Designing a nanobody against a Sphingobacterium XRE family regulator

A helical lysine stands out at this binding site, where it meets a tryptophan, a threonine and a tyrosine of the starting nanobody. It belongs to the target, a DNA-binding XRE family transcriptional regulator from Sphingobacterium. Every structure and binding outcome described here is computed rather than measured.

Target sequence: MKIGNTIKGLRKSQGLNQSELSEKAGITQTALSQIEGNKKFPSQNTLEAISAALGVTNAAIYIMSATVDDVPAENRETFKKVYPSLKNMLEELFIS

Starting nanobody: EVQLVESGGGLVQAGGSLRLSCVASGITFFGRNTAWYRQPPGNERDWVATINYRGTYYADSVKGRFTVSRDNAKNTLYLQMNSLEPEDTATYYCWDAKKKIWGQGTLVTVSS

Computed backbone of the complex, before any changes:
């Protein structure tokens, strides 16, 4: 799970630079850069501030960040088949 | 086809007010992550304000002066701009995060 990649992707899709998102979320640009680079895992409060600023929830961040490596080996083929559709459905509910 | 059409721009003196409108077609604004951006003459497009289902957000340069809102019955996003300064001179654009589309823009000129 790499939530930094998801946060960076959402930020860029909204046309925001790091300074603007960090301002929006009430954190430092350095903290945001470290989080987006997967160098630090955000606290629950920091993640909530970022997700609120992006118009999503913590749950949406986690769901969009899931990879096949997060799944037990016996379920990975099922994950590959199901997750793209499930992710799209959840994005429709939690984004926009 | 999804379209965003901005209006309400014009010439205004410093200290004045304008209200910009963005009418959407092909989508419903209710609950969407939408924003206003502006492009000053000869400069890059800058973020101004966002409204999403979690709340409203503003760039520091416009906080306390600008208010973003929406009228769901008219499918319209608004930007109320008060205490305008010459530095607010720009083409203002409406943007929808999910469709990743821009309007054509409306020019605001603030004279001193």
């Amino acid at each position: 799970m790499k939530i930094g990649n998801t946060i960076k992707g959402l930020r860029k899709s909204q046309g925001l630079n790091q300074s603007e998102l960090s301002e929006k979320a009430g954190i430092t640009q350095t903290a945001l850069s470290q989080i987006e680079g997967n160098k630090k895992f955000p606290s629950q409060n920091t993640l909530e501030a970022i997700s609120a600023a992006l118009g999503v929830t913590n749950a949406a961040i986690y769901i969009m960040s899931a990879t096949v490596d997060d799944v037990p080996a016996e379920n990975r083929e099922t994950f590959k088949k199901v997750y793209p559709s499930l992710k799209n459905m959840l994005e429709e509910l939690f984004i926009s | 086809e999804v379209q965003l059409v901005e209006s309400g721009g014009g010439l205004v003196q410093a200290g004045g007010s304008l209200r910009l409108s963005c009418v959407a077609s092909g989508i419903t604004f209710f609950g969407r992550n939408t924003a206003w951006y502006r492009q000053p003459p000869g400069n890059e497009r800058d973020w101004v304000a966002t409204i999403n289902y979690r709340g409203t957000y503003y760039a520091d340069s416009v906080k306390g002066r600008f208010t973003v809102s929406r009228d769901n019955a008219k499918n319209t996003l608004y930007l109320q701009m008060n205490s305008l300064e010459p530095e607010d001179t720009a083409t203002y654009y409406c943007w929808d995060a999910k469709k990743k589309i821009w309007g054509q823009g409306t020019l605001v000129t603030v004279s001193s």

Numbering runs sequentially along each chain, without an antibody scheme, making that lysine target K24. Target residues are always labelled as such, and all others belong to the nanobody, whose variable loops are CDR1, CDR2 and CDR3.

1. Q: What does G31F do in CDR1? A: Predicted affinity decreases. G31 only grazes S96, the target's last residue, and the phenylalanine mutant cannot be placed confidently on the target. There may be little room for a ring here, or the loop may need the backbone freedom of glycine. G31 stays.

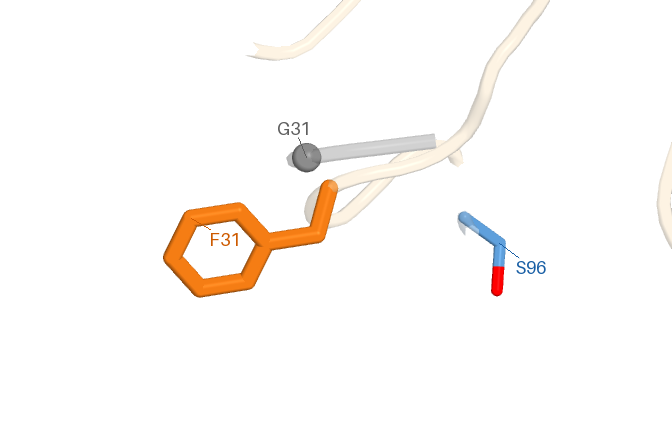
G31F overlaid on the earlier pose near target S96, with the old side chain gray, the new one orange and target residues blue, as in all close-ups. In every panel, a dashed line is a polar contact in that particular model; the discussion ignores those that don't recur across predictions.

2. Q: How does Y57K, in CDR2, compare with the starting design? A: Predicted binding is weaker. Y57 rests against target K24 and A53 and hydrogen-bonds to the backbone of target A52, whereas the mutant has no reliable placement. Lysine removes the flat ring and could bring a positive charge close to target K24, either of which might hurt. The edit is dropped.

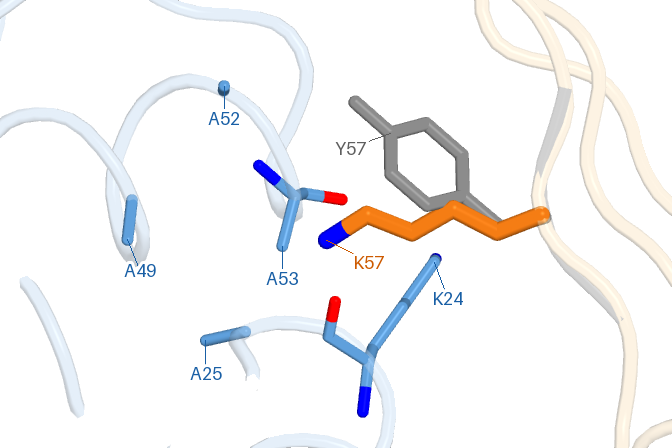
Y57K overlaid on the earlier pose, near target K24, A52 and A53.

3. Q: What about Y57F together with A97S in CDR3? A: Predicted affinity increases, and this mutant becomes the best design so far. F57 gives up the hydrogen bond but lies against target K24, A52 and A53, suggesting that the ring can serve without its hydroxyl. S97 only brushes target Q14, as alanine does, and Y53 loses its packing against target G55. Neither edit can be credited alone, and both carry forward.

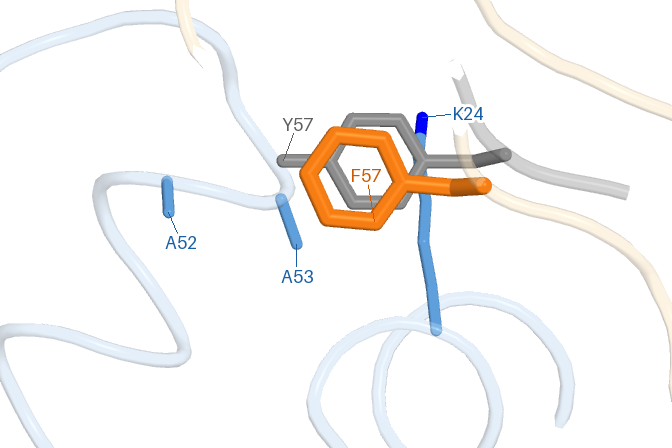
Y57F with target K24, A52 and A53.

4. Q: What happens when G31I in CDR1 joins K98S in CDR3? A: The pair is computed to be strongly unfavorable and is discarded. In the best design so far, the G31 backbone hydrogen-bonds to target S96, while K98 forms a salt bridge with target E92 and hydrogen-bonds to the backbone of target E92 and I95. The mutant's position is uncertain. Serine lacks lysine's reach and charge, and isoleucine may strain CDR1, so either edit could be responsible.

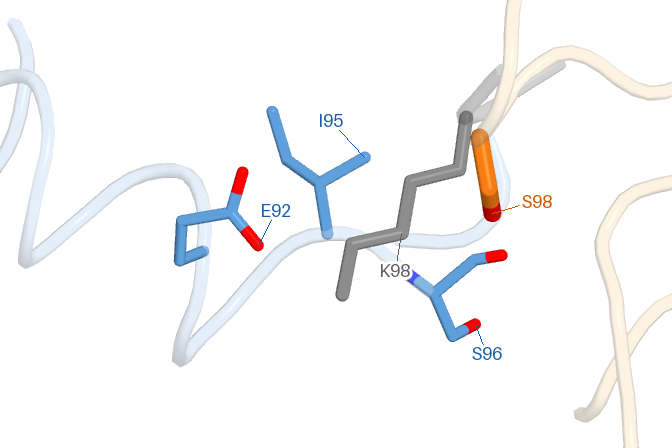
K98S overlaid on the earlier pose, with target E92, I95 and S96.

5. Q: What follows from N33D, which adds a charge to CDR1 with little change in shape? A: Predicted binding is much weaker. N33 hydrogen-bonds to the backbone of target L54, and its own backbone bonds to that of target S96. No dependable complex emerges with aspartate. Asparagine can donate a hydrogen bond to a backbone carbonyl, which charged aspartate cannot, so the amide probably matters. N33 remains.

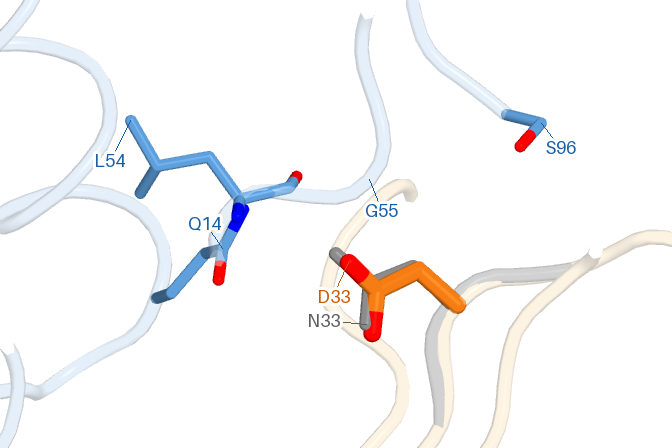
N33D overlaid on the earlier pose, with target Q14, L54, G55 and S96.

6. Q: How does R54L fare in CDR2? A: Predicted affinity decreases sharply, so R54 stays. Arginine forms a salt bridge with target E48, lies along target A52 and G55, and hydrogen-bonds to the backbone of target V56. The mutant's contacts cannot be assigned with confidence. Leucine offers a nonpolar surface but neither of the polar interactions, a likely reason for the loss.

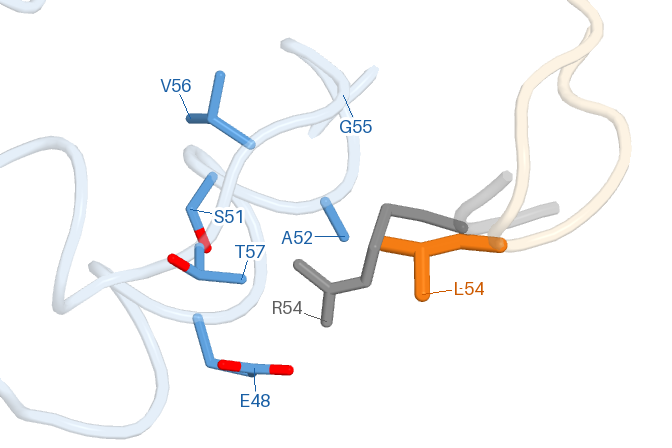
R54L overlaid on the earlier pose, near target E48, A52, G55 and V56.

7. Q: What if R32F in CDR1 is combined with Y53R in CDR2? A: Predicted binding is far weaker, and neither edit is kept. R32 only skims target S96, and Y53 makes light contact with target G55, V56, T57 and S96. The mutant has no well-defined binding position. Such slight contacts do not explain so large a loss, although altered loop shapes might.

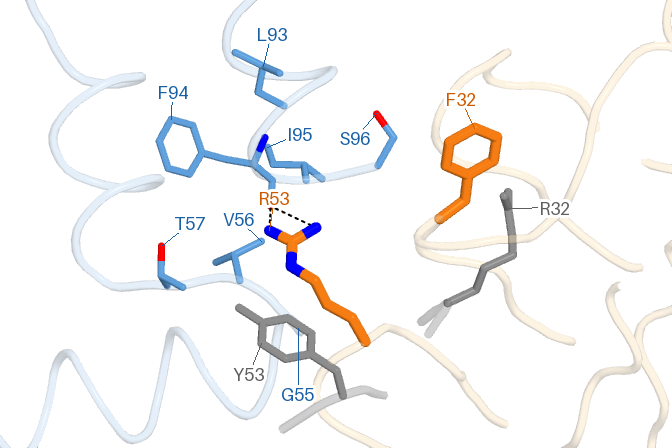
Y53R and R32F with target G55 to T57 and L93 to S96.

8. Q: What comes of F29L in CDR1 with R54Y in CDR2? A: This mutant is computed to be highly unfavorable and is set aside. F29 has no consistent target contact, whereas R54 engages target E48 and the backbone of target V56. After the edits, the arrangement of the complex is unclear. Losing arginine's charge fits the R54L result, but an effect of F29L on CDR1 cannot be excluded.

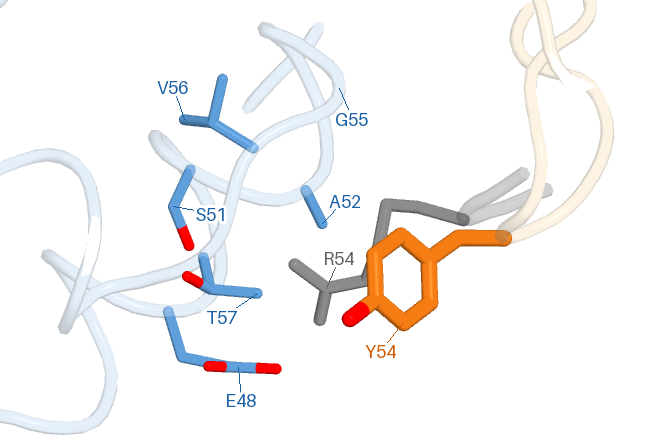
R54Y overlaid on the earlier pose, near target E48, A52, G55 and V56.

9. Q: What is the effect of W95H, a smaller ring in CDR3? A: Predicted affinity increases greatly, and H95 joins the best design so far. Histidine sits against target Q14 just as tryptophan does, and S97 now packs against that glutamine too. A compact, more polar ring may suit the glutamine and let CDR3 settle closer, though the contact change is modest for such a gain.

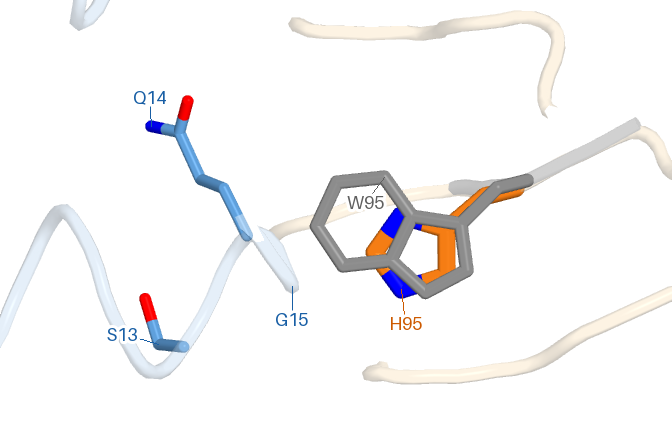
W95H with target S13, Q14 and G15.

10. Q: How does K98R, which preserves the charge in CDR3, turn out? A: Predicted binding is weaker. Arginine retains the salt bridge with target E92 and the contact with target S96. It loses lysine's hydrogen bonds to the backbone of target E92 and I95, along with packing against the latter, and N33 loses its backbone bond to target S96. Charge alone seems insufficient, and lysine's compact tip may fit better. K98 is retained.

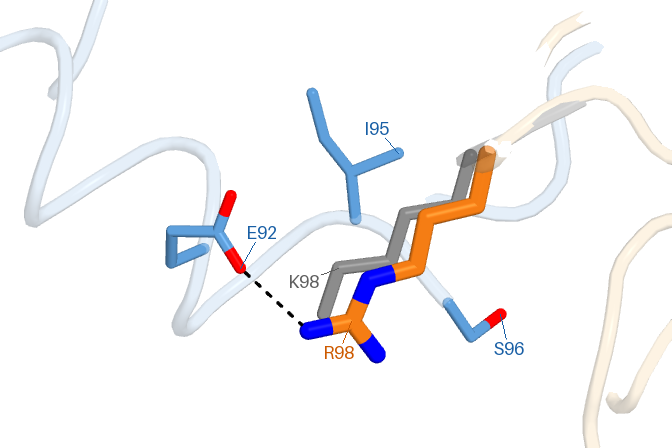
K98R with target E92, I95 and S96.

11. Q: What does Y53T do in CDR2? A: Predicted affinity decreases steeply, and tyrosine stays. Y53 is only in glancing contact with target G55, V56, T57 and S96, yet the threonine mutant cannot be positioned reliably. The contacts leave this unexplained. Perhaps tyrosine supports the turn that presents its neighbors N52 and R54.

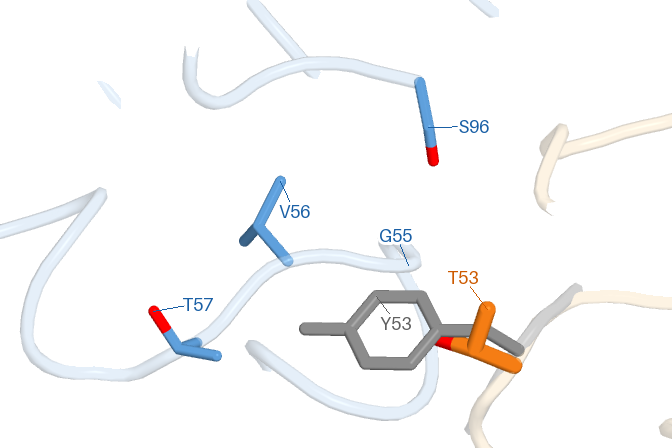
Y53T overlaid on the earlier pose, with target G55, V56, T57 and S96.

12. Q: What happens when S97M lengthens a CDR3 side chain? A: The edit is computed to be very unfavorable. S97 nestles against target Q14, while the methionine mutant yields no trustworthy arrangement. Since both alanine and serine are accommodated here, the space beside the glutamine may admit only a small residue. S97 is kept.

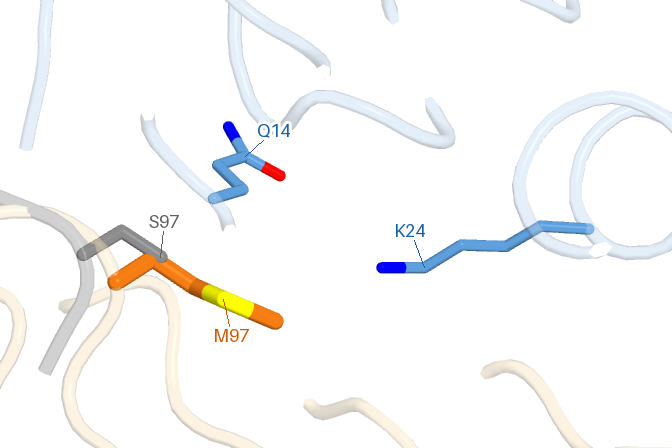
S97M with target Q14 and K24.

13. Q: And N52L, an exchange of similar size in CDR2? A: Predicted binding is much weaker, so N52 remains. Asparagine hydrogen-bonds to the backbone of target A52 and touches target G55, but where the mutant would sit is uncertain. Leucine's side chain cannot make that bond and may leave a polar backbone group covered without a partner.

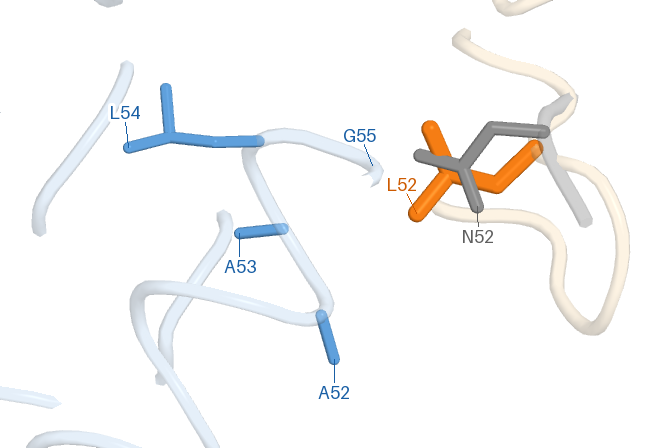
N52L overlaid on the earlier pose, with target A52, A53, L54 and G55.

14. Q: How does R54Q, polar but neutral, perform in CDR2? A: Predicted affinity decreases greatly. In the best design so far, R54 hydrogen-bonds to target S51 in addition to its contacts with target E48, A52, G55 and V56. The mutant lacks a convincing placement. Glutamine can donate hydrogen bonds but, like leucine and tyrosine, cannot form the salt bridge, which points to a need for a long, positive side chain. R54 stays.

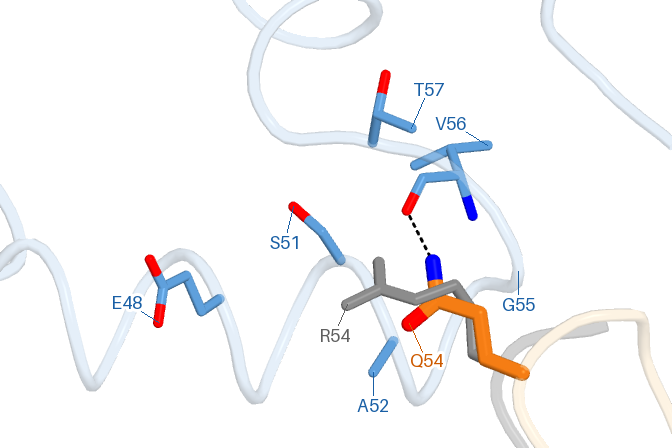
R54Q near target E48, S51, A52, G55 and V56.

15. Q: What does A59R bring to the end of CDR2? A: Predicted binding is stronger, and the mutant becomes the best design so far. Both alanine and arginine make only marginal contact with target E23, so direct contacts do not account for the gain. The added positive charge might ease repulsion between that glutamate and the nanobody's nearby D60.

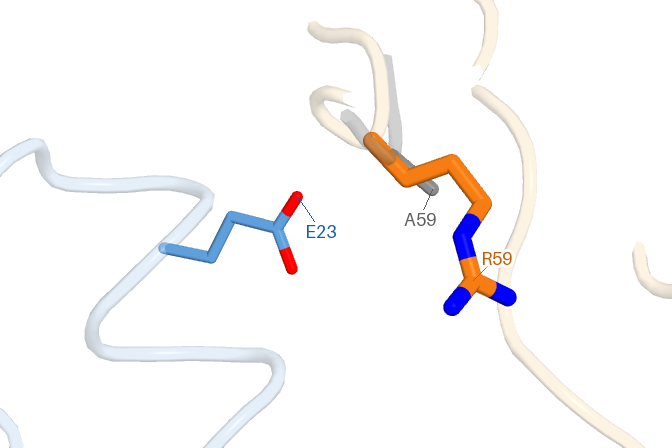
A59R with target E23.

16. Q: What results from the adjacent CDR2 edits N52A and Y53F? A: Together they are computed to be strongly unfavorable, and both are dropped. Beforehand, N52 hydrogen-bonds to the backbone of target A52, and both N52 and Y53 lean against target G55. Afterward, the complex is poorly defined. Loss of the amide would agree with N52L, but the role of tyrosine's hydroxyl is not tested separately.

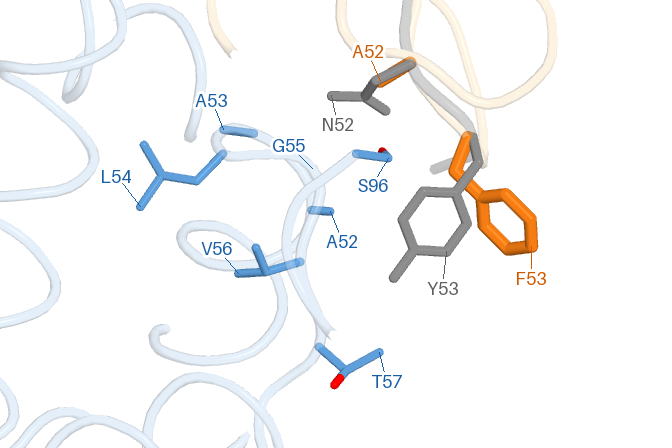
N52A and Y53F overlaid on the earlier pose, with target A52 to T57 and S96.

17. Q: What happens when N33A shortens a CDR1 side chain? A: Predicted binding is far weaker, so N33 stays. Asparagine here hydrogen-bonds to target Q14 and the backbone of target L54, whereas alanine makes only a backbone-to-backbone bond with target S96. Taken with N33D, this suggests that the position needs the neutral amide's hydrogen bonds.

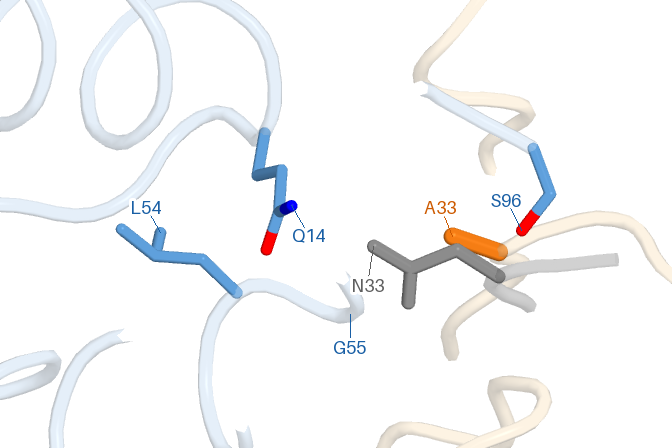
N33A with target Q14, L54, G55 and S96.

The best design overall is mutant 15, carrying Y57F, A59R, W95H and A97S. Its predicted binding is far stronger than that of the starting nanobody, and its interface is modelled with moderate confidence.

Final nanobody: EVQLVESGGGLVQAGGSLRLSCVASGITFFGRNTAWYRQPPGNERDWVATINYRGTFYRDSVKGRFTVSRDNAKNTLYLQMNSLEPEDTATYYCHDSKKKIWGQGTLVTVSS

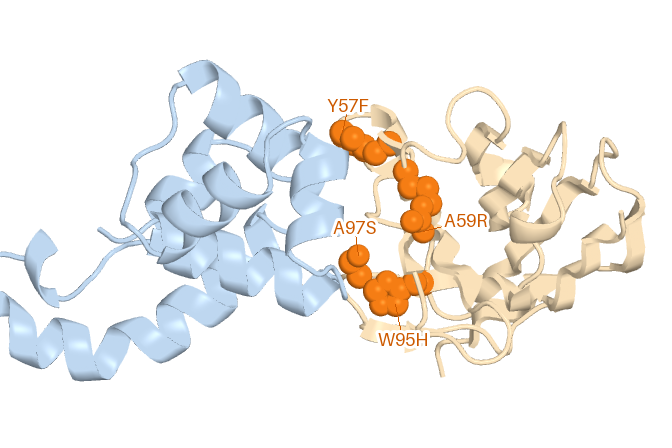
The final complex, with the target pale blue, the nanobody pale orange and the side chains changed by Y57F, A59R, W95H and A97S as orange spheres.

The predictions favor a binder that offers hydrogen bonds to this target's exposed backbone and positive charges to its glutamates. That means asparagine at nanobody positions 33 and 52, arginine at 54 facing target E48, and lysine at 98 facing target E92. Beside target Q14, they prefer histidine to tryptophan at 95, with a small residue at 97. They also favor an aromatic ring at 57 against target K24 and, for less clear reasons, G31, Y53 and R59. Y37, W47 and T50 add contacts around target Q14, L16, E20 and K24, although no mutant tests them.

The predictions argue against bulk at nanobody positions 31 and 97, lysine at 57, a neutral residue at 54, and removal of either asparagine's amide. Even conservative edits such as N33D and K98R lower predicted affinity, so a replacement should be judged by the hydrogen bonds it can make as well as by its size and charge.